# Binding a prolyl 4-hydroxylase domain protein with a nanobody

The target is prolyl 4-hydroxylase alpha subunit Fe(2+) 2OG dioxygenase domain-containing protein.

Target sequence: MKVINNVIPKKYQDQIEKMMLSLEFDWHFLDDITYALNGENDDPKRVEFPDAKGSPGFAHMFYHKPDGVDIMSKNYLFILPLLLSFVEEDNFELLRIKGGLLLPTGIGYNQPHIDADVPHKVGLYYVNESDGDTVFFNKNNQVEKRVQPKKGSVVIFDGSTYHASSCPLYHNKRVVINFNYV

Starting nanobody, numbered sequentially along the chain: EVQLVESGGGLVQPGGSLRLSCAASGFTSSKYIMAWFRQAPGKEREGVSGIYSNFDVKYYADSVKGRFTISSDNAKNTVYLQMNSLRPEDTAVYYCARLDIDAISTVEEGLFGYWGKGTLVTVSS

Here is the predicted structure of the unmutated complex.
């Protein structure tokens, strides 16, 4: 697991936040933020945790490749330089880019999951300052680490690591961009 | 000095094809995006297509997907835009642009710090 602060210039951080909070940005409501926009489960091996909750939220699919067909939003070109700023590999395959928005709807972490059932890496970029921690689990399904959202930071971790979002308590929103790549 | 030079614009009938070229010179960054933008009279400049330096990852705007193809020839430092099934609404000045990842620009119109002078494409019967 690697955390990089201020992974991109401050003005670019501000432009991303402004874009994702603008009236023109296409947020789609989900009853459970761990589900895809098409209603499919994002985690095909979804593991239920007794203390986890389901939280509604909003998602925006910047990039997805269902059945090998590239689907990209009009905002894809704008956020792709963010990915290139933290990917160290010269050769990678992009799997998915998902924007997420959580509101202060309750205490506790949301359903722990993995983003895909194939080997991959995750880059989780924090769009704004928030207190909704990202929670990481060990192989015994115990909390191993928490990362507090810090605007302009990215957390890079192995895709086999179970993780969960938390809703903010003292902030009115938690906005992230989740990058999945091989 | 760095330079982007577009070529291949012109007049074509609806349903026709054109191939735009963008020759890049003087650039040293190994991580970059090359992109095509277009601007029709009285409209805002919009992104058309993009390609990344070391990975065959591509972007297409919905309005051109399936009709336009972006490609690169790294030996010639040239990026191409093959435009097929052209429509009158494709009429615009087409600009080649480049973003070096180590020098991200924060100008108001986007992140691309380097621009060509543009090449005019007119689709008219």
């Amino acid at each position: 697991m690697k955390v990089i602060n201020n992974v991109i210039p401050k003005k670019y951080q501000d432009q991303i936040e402004k874009m994702m909070l603008s009236l023109e940005f296409d947020w789609h409501f989900l009853d459970d933020i761990t589900y895809a926009l098409n209603g499919e489960n994002d985690d095909p091996k979804r593991v239920e945790f007794p203390d986890a909750k389901g939280s509604p939220g909003f998602a925006h699919m910047f990039y997805h490749k269902p059945d090998g067909v590239d689907i990209m939003s009009k905002n894809y070109l704008f956020i792709l330089p963010l990915l290139l700023s933290f990917v160290e590999e010269d050769n990678f395959e992009l799997l998915r880019i998902k924007g997420g928005l959580l509101l202060p709807t309750g205490i506790g972490y949301n359903q722990p999951h993995i983003d895909a059932d194939v080997p991959h890496k995750v880059g989780l970029y924090y769009v704004n300052e928030s207190d909704g921690d990202t929670v990481f689990f060990n192989k015994n399904n115990q909390v191993e680490k928490r990362v507090q959202p810090k605007k302009g930071s990215v957390v890079i971790f192995d895709g086999s690591t179970y993780h969960a979002s938390s809703c903010p308590l003292y902030h009115n929103k938690r906005v992230v961009i989740n990058f999945n790549y091989v | 000095e760095v330079q982007l030079v577009e070529s291949g614009g012109g007049l074509v009938q609806p349903g026709g094809s054109l191939r735009l070229s963008c020759a890049a010179s003087g650039f040293t960054s190994s991580k970059y995006i090359m992109a095509w933008f277009r601007q029709a009279p009285g409209k805002e400049r919009e992104g058309v297509s993009g390609i990344y330096s070391n990975f065959d990852v591509k972007y297409y705007a919905d309005s051109v997907k399936g009709r336009f193809t972006i490609s690169s020839d790294n030996a010639k430092n040239t990026v191409y835009l093959q435009m097929n099934s052209l429509r009158p609404e494709d009429t615009a000045v087409y600009y080649c642009a480049r973003l070096d990842i180590d020098a991200i620009s924060t100008v108001e119109e986007g992140l691309f710090g380097y621009w060509g002078k543009g090449t005019l494409v007119t689709v008219s019967s």

All structures and binding effects here are computed rather than measured.

## Design 1

Problem: Is the nanobody with Lys31→Thr and Tyr52→Phe predicted to retain less affinity than the starting design?

Solution: Yes, far less, so neither change is kept. Originally, binder Lys31 in CDR1 hydrogen-bonds to the target backbone at Leu84 and Val87, while Tyr52 in CDR2 rests against target Leu80 and Leu84. The variant cannot be placed reliably. Threonine may be too short to reach that backbone, but the lost tyrosine hydroxyl could also matter.

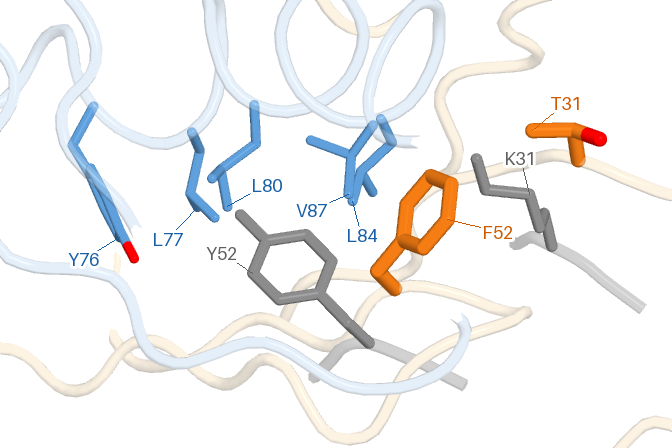
Lys31→Thr and Tyr52→Phe, with old side chains gray, new ones orange, and target residues including Leu80, Leu84 and Val87 blue. Dashes in these pictures mark polar contacts in a single prediction; the text goes by what most predictions agree on, which may be fewer bonds.

## Design 2

Problem: Could you check whether Leu111→Phe gives the target a stronger predicted partner than the starting design?

Solution: No, a weaker one, and leucine stays. Either side chain at this CDR3 position meets target Tyr12, Phe78 and Pro81, but binder Phe55 now loses contact with target Phe92. The larger ring may shift how the nanobody sits.

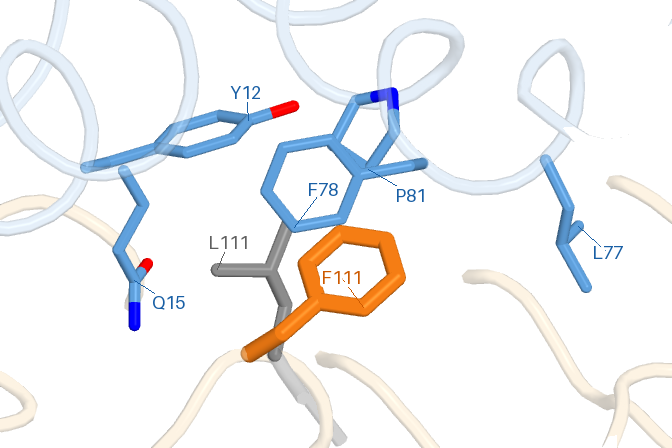
Leu111→Phe beside target Tyr12, Phe78 and Pro81.

## Design 3

Problem: In which direction do Phe55→Leu and Leu111→Phe together push predicted binding?

Solution: Downward, so the starting design stands. In CDR2, Leu55 keeps target Phe92 but gives up Asp90 and Asn91. Binder Phe111 adds target Leu77, yet binder Lys31, Ile101 and Thr106 lose their links to target Leu84, Ser85 and Lys11, respectively. A local gain seems to come at a wider cost.

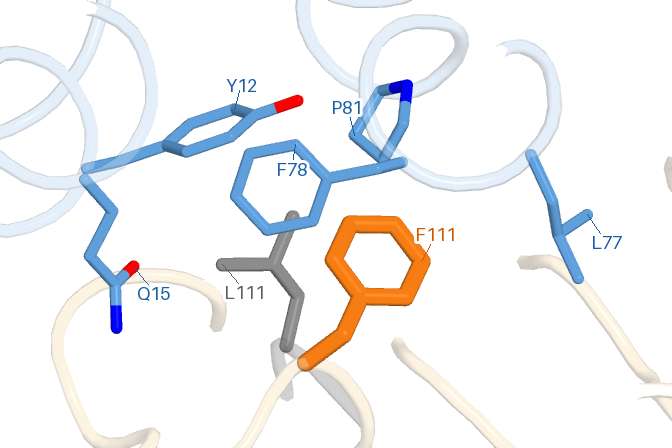
Leu111→Phe with target Tyr12, Leu77, Phe78 and Pro81.

## Design 4

Problem: Can you determine whether predicted binding rises after Tyr52→His and Phe55→Trp?

Solution: No, it falls sharply, and both changes are dropped. The original CDR2 rings cover target Leu80, Leu84 and the loop from Asp90 to Phe92. Histidine is smaller and more polar than tyrosine, and tryptophan is bulkier than phenylalanine, but with no dependable model of this complex the cause remains open.

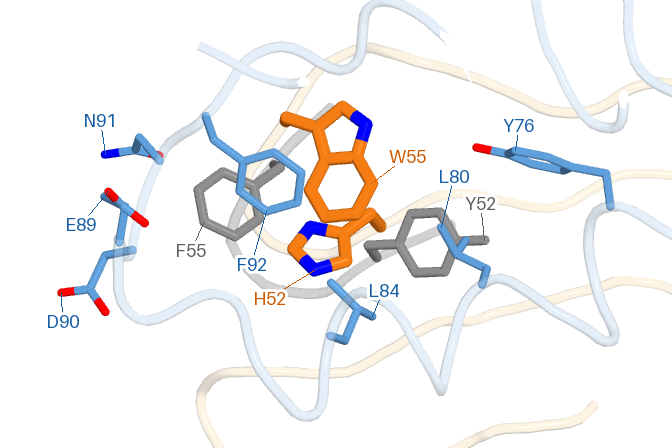
Tyr52→His and Phe55→Trp near target Leu80, Leu84, Asp90 and Phe92.

## Design 5

Problem: Does the variant with Asp56→Ser and Ile104→Leu retain less predicted affinity than the starting design?

Solution: No, it holds more and becomes the best design so far. In CDR3, Leu104 keeps target Tyr12 and adds Pro9. In CDR2, Ser56 brushes target Asn91 and Phe92, where aspartate has no stable contact. A better-fitting leucine or less negative charge near target Asp90 may help, despite binder Phe55, Ile101 and Thr106 losing target Phe92, Ser85 and Lys11, respectively.

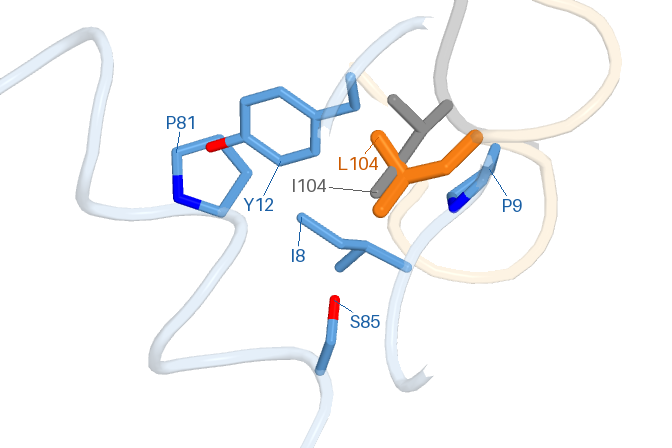
Ile104→Leu beside target Pro9 and Tyr12.

## Design 6

Problem: Would you expect Asn54→Ser to give the target a stronger partner than the best design so far?

Solution: No, the prediction is a weaker one, so asparagine stays. Asn54 in CDR2 grazes target Asp90, Asn91 and Phe92, and the shorter serine no longer reaches Phe92. Binder Lys31 meanwhile gains packing against target Leu84. These small shifts do not clearly explain the loss.

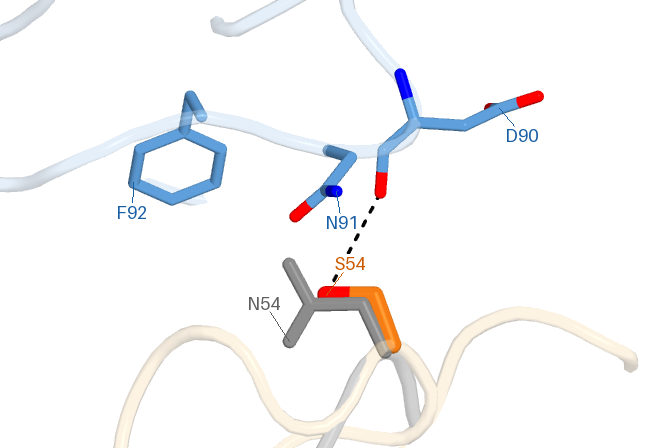
Asn54→Ser near target Asp90, Asn91 and Phe92.

## Design 7

Problem: Which way do Lys31→Arg and Phe55→Asp push computed binding?

Solution: Upward, and both are carried forward. Binder Arg31 keeps the hydrogen bond to the backbone of target Leu84, though not Val87. Binder position 55 has no lasting contact just before or after the change, but neighbouring Asn54 gains a hydrogen bond to the backbone of target Asp90. Binder Ile33 and Tyr52 lose target Leu80 and Phe92, respectively. The new bond may help, although neither change can be credited alone.

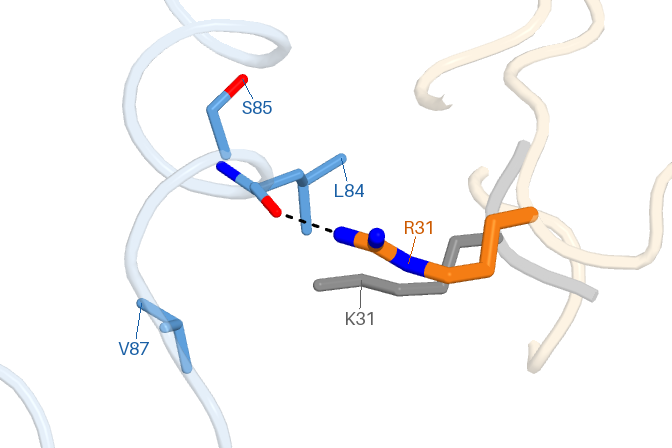
Lys31→Arg with target Leu84, Ser85 and Val87.

## Design 8

Problem: Does modelled binding rise after Val107→Leu and Phe112→Leu?

Solution: No, it falls, and these CDR3 changes are discarded. Binder Leu107 reaches target Tyr12, where valine has no steady partner. Binder Leu112 loses the ring's contact with target Leu77, which framework Phe37 now meets. The new contacts may not make up for the missing ring.

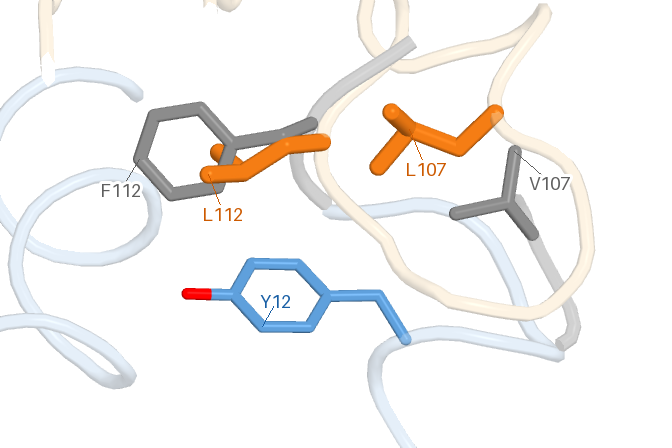
Val107→Leu and Phe112→Leu with target Tyr12, the old binder laid onto the new pose.

## Design 9

Problem: Is the variant with Lys58→Met and Tyr59→Trp predicted to retain less affinity than the best design so far?

Solution: Yes, much less, so it is set aside. In CDR2, position 58 still skims target Met72 and Tyr76, and position 59 still lies against target Met72, Tyr76 and Leu77. A charge is gone and a ring is larger, but the unchanged contacts do not explain the drop.

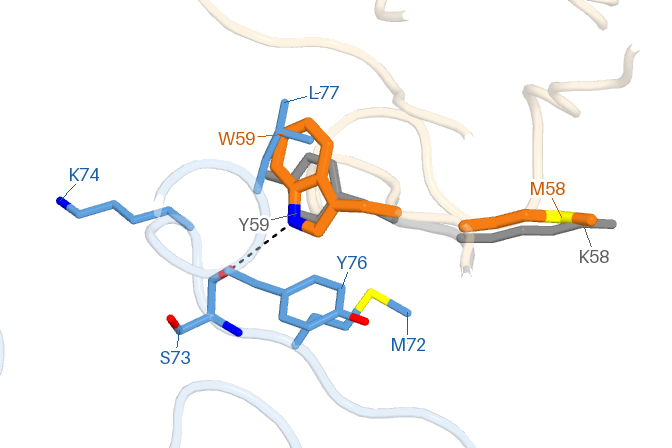
Lys58→Met and Tyr59→Trp beside target Met72, Tyr76 and Leu77.

## Design 10

Problem: Could you check whether Gly50→Leu with Leu111→Ala makes a stronger predicted partner?

Solution: No, a far weaker one, and neither change survives. Gly50 in CDR2 lies just within reach of target Leu77, and binder Leu111 sits against target Tyr12, Phe78 and Pro81. The variant finds no convincing placement. Leucine could crowd the first site, alanine could leave a gap at the second, or both.

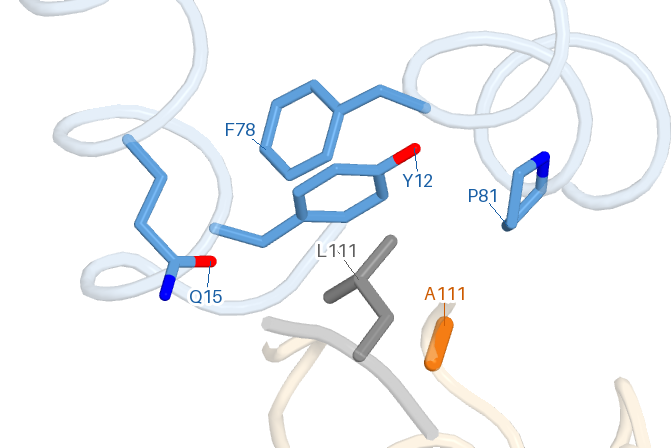
Leu111→Ala with target Tyr12, Phe78 and Pro81.

## Design 11

Problem: In which direction do Asn54→Gly and Tyr59→Val move predicted binding?

Solution: Steeply downward, so both are rejected. Binder Gly54 loses the hydrogen bond to target Asp90, and binder Val59 keeps target Met72 and Tyr76 but falls short of Leu77. Either loss could matter, as could glycine's flexibility. Binder Ile33 regains target Leu80, evidently without compensating.

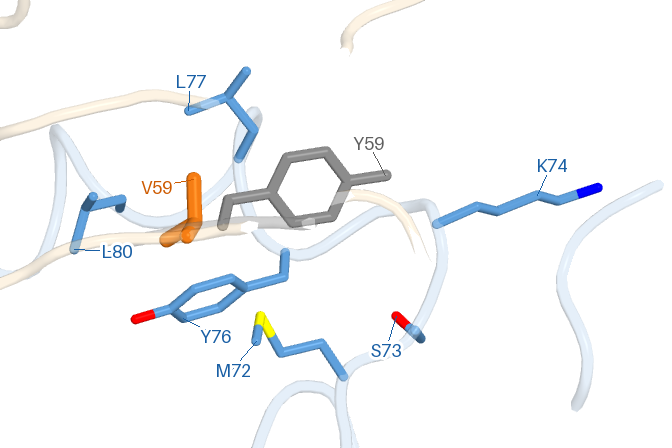
Tyr59→Val near target Met72, Tyr76 and Leu77.

## Design 12

Problem: Can you determine whether computed binding rises after Leu111→Ser?

Solution: No, it falls a long way, and leucine stays. Binder Leu111 nestles against target Tyr12, Phe78 and Pro81, whereas serine only grazes Phe78. Binder Ile33 and Phe37 pick up target Leu80 and Leu77, respectively, with no rescue. Since phenylalanine also fares worse, this hydrophobic patch seems to prefer a medium-sized aliphatic side chain.

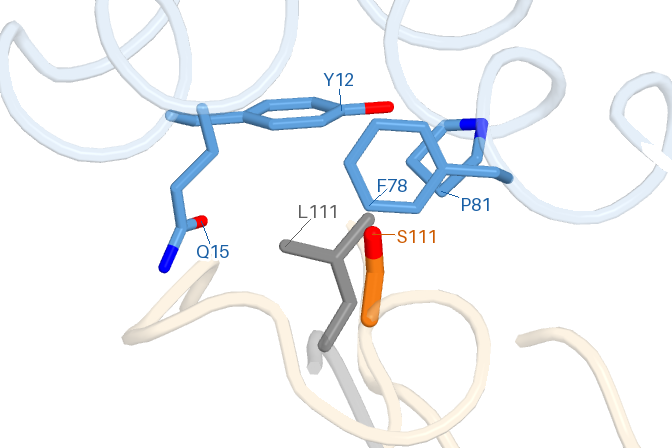
Leu111→Ser beside target Tyr12, Phe78 and Pro81.

## Design 13

Problem: Does the Val57→Leu variant retain less predicted affinity than the best design so far?

Solution: No, it holds more, and the change is kept. Val57 in CDR2 touches target Tyr76, Leu80 and Phe92. Leucine keeps Leu80 and trades the two aromatic residues for Leu84 in the target's helix and Leu94 on a strand. One extra carbon probably lets it settle better into this cluster of leucines.

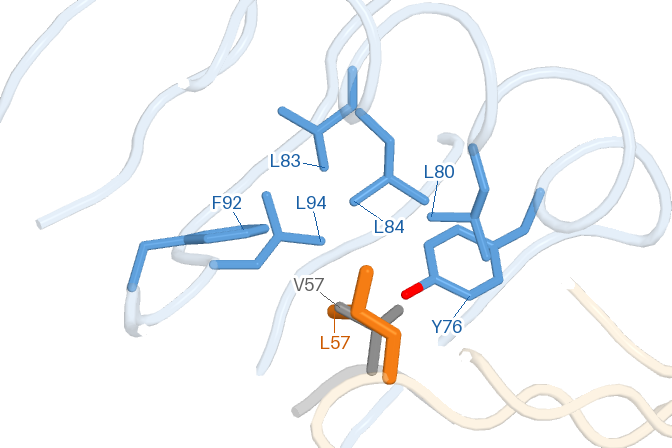
Val57→Leu among target Tyr76, Leu80, Leu84, Phe92 and Leu94.

## Design 14

Problem: Would you expect Ala103→Lys to give the target a stronger partner?

Solution: No, it is predicted to be about equivalent, so alanine stays. Neither side chain at this CDR3 position holds on to the target, which may explain the tolerance. Elsewhere, target Asp90 gains a salt bridge with binder Arg31, plus a hydrogen bond and packing with binder Tyr52, while binder Leu57 loses target Leu84.

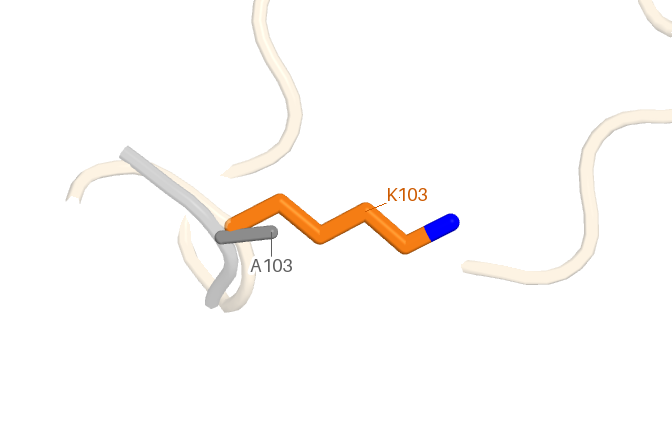
Ala103→Lys, with no target residue close enough to draw.

## Design 15

Problem: Which way do Asn54→Ser and Glu108→Thr push predicted binding?

Solution: It stays roughly put, and neither change is adopted. Binder Ser54 preserves the hydrogen bond to target Asp90 and also packs against it. In CDR3, Thr108 brushes target Gln15 as well as the Lys11 that glutamate grazes. Binder Tyr52 gains target Asp90, while binder Leu57 loses target Leu84. Serine costs predicted affinity in Design 6, so its effect may depend on the surrounding changes.

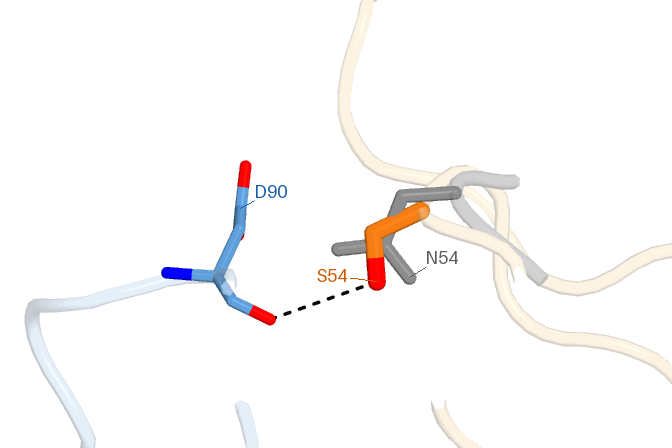
Asn54→Ser beside target Asp90.

## Design 16

Problem: Does modelled binding rise after Arg31→His and Ile101→Arg?

Solution: No, it falls heavily, and both are dropped. Binder His31 trades the backbone of target Leu84 for a hydrogen bond and packing with Asp90. In CDR3, Arg101 keeps target Leu84 and bonds to the backbone of Val87, but loses Pro81. Among other shifts, binder Leu104 leaves target Pro9 and Tyr12 for Ser85. The new polar contacts appear a poor exchange for hydrophobic packing.

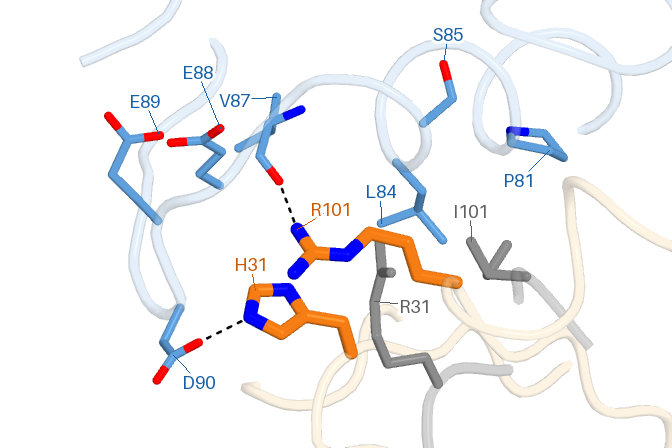
Arg31→His and Ile101→Arg near target Pro81, Leu84, Val87 and Asp90.

## Design 17

Problem: Is the Arg31→Trp variant predicted to retain less affinity than the best design so far?

Solution: Yes, far less, so arginine stays. Binder Arg31 hydrogen-bonds to the backbone of target Leu84, while the tryptophan variant has no reliable bound arrangement. A long, flexible donor can probably reach that backbone in a way a rigid ring cannot.

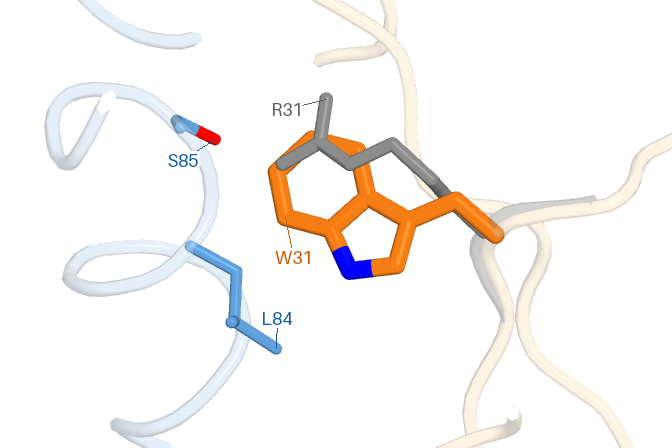
Arg31→Trp near target Leu84 and Ser85, the variant laid onto the earlier design's pose.

## What this target wants from a binder

The best overall is Design 13, which carries Lys31→Arg, Phe55→Asp, Asp56→Ser, Val57→Leu and Ile104→Leu. It is predicted to bind far better than the starting design, with a confidently modelled interface.

Final sequence: EVQLVESGGGLVQPGGSLRLSCAASGFTSSRYIMAWFRQAPGKEREGVSGIYSNDSLKYYADSVKGRFTISSDNAKNTVYLQMNSLRPEDTAVYYCARLDIDALSTVEEGLFGYWGKGTLVTVSS

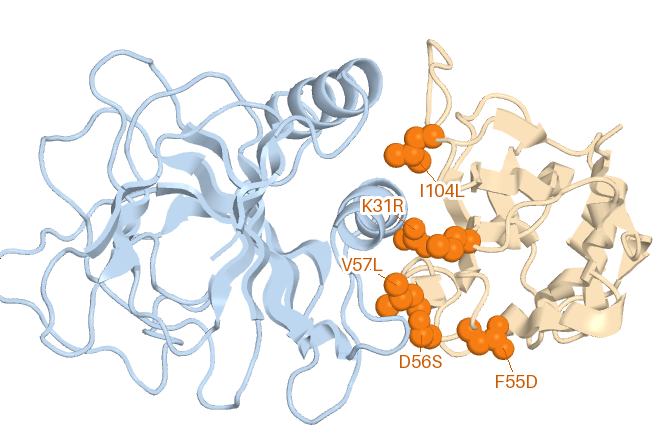
The whole final complex, with the target pale blue, the binder pale orange, and side chains that differ from the start as orange spheres.

The predictions favor well-fitted hydrophobic cover over the target's helical surface from Tyr76 to Leu84 and around Tyr12. The clearest evidence, from single changes, supports leucine at binder positions 57 and 111. Binder Ile33, Leu99 and Ile101 surround target Pro81, and binder Leu104 reaches target Pro9 and Tyr12. Paired changes also suggest keeping binder Tyr52 against target Leu84, and binder Tyr59 and Phe112 against target Leu77.

For polar contacts, the predictions favor hydrogen bonds to the target backbone: a long donor such as arginine or lysine at binder position 31 for target Leu84, and asparagine at binder position 54 for target Asp90, with serine tolerated in one setting. Binder positions 55 and 103 can accept a charge.

They argue against tryptophan at binder position 31 and against either a larger ring or a small polar residue at 111. Less certainly, because these changes come in pairs, they discourage bulk at 50, charge at 101 and replacing the aromatic residues at 52, 59 and 112.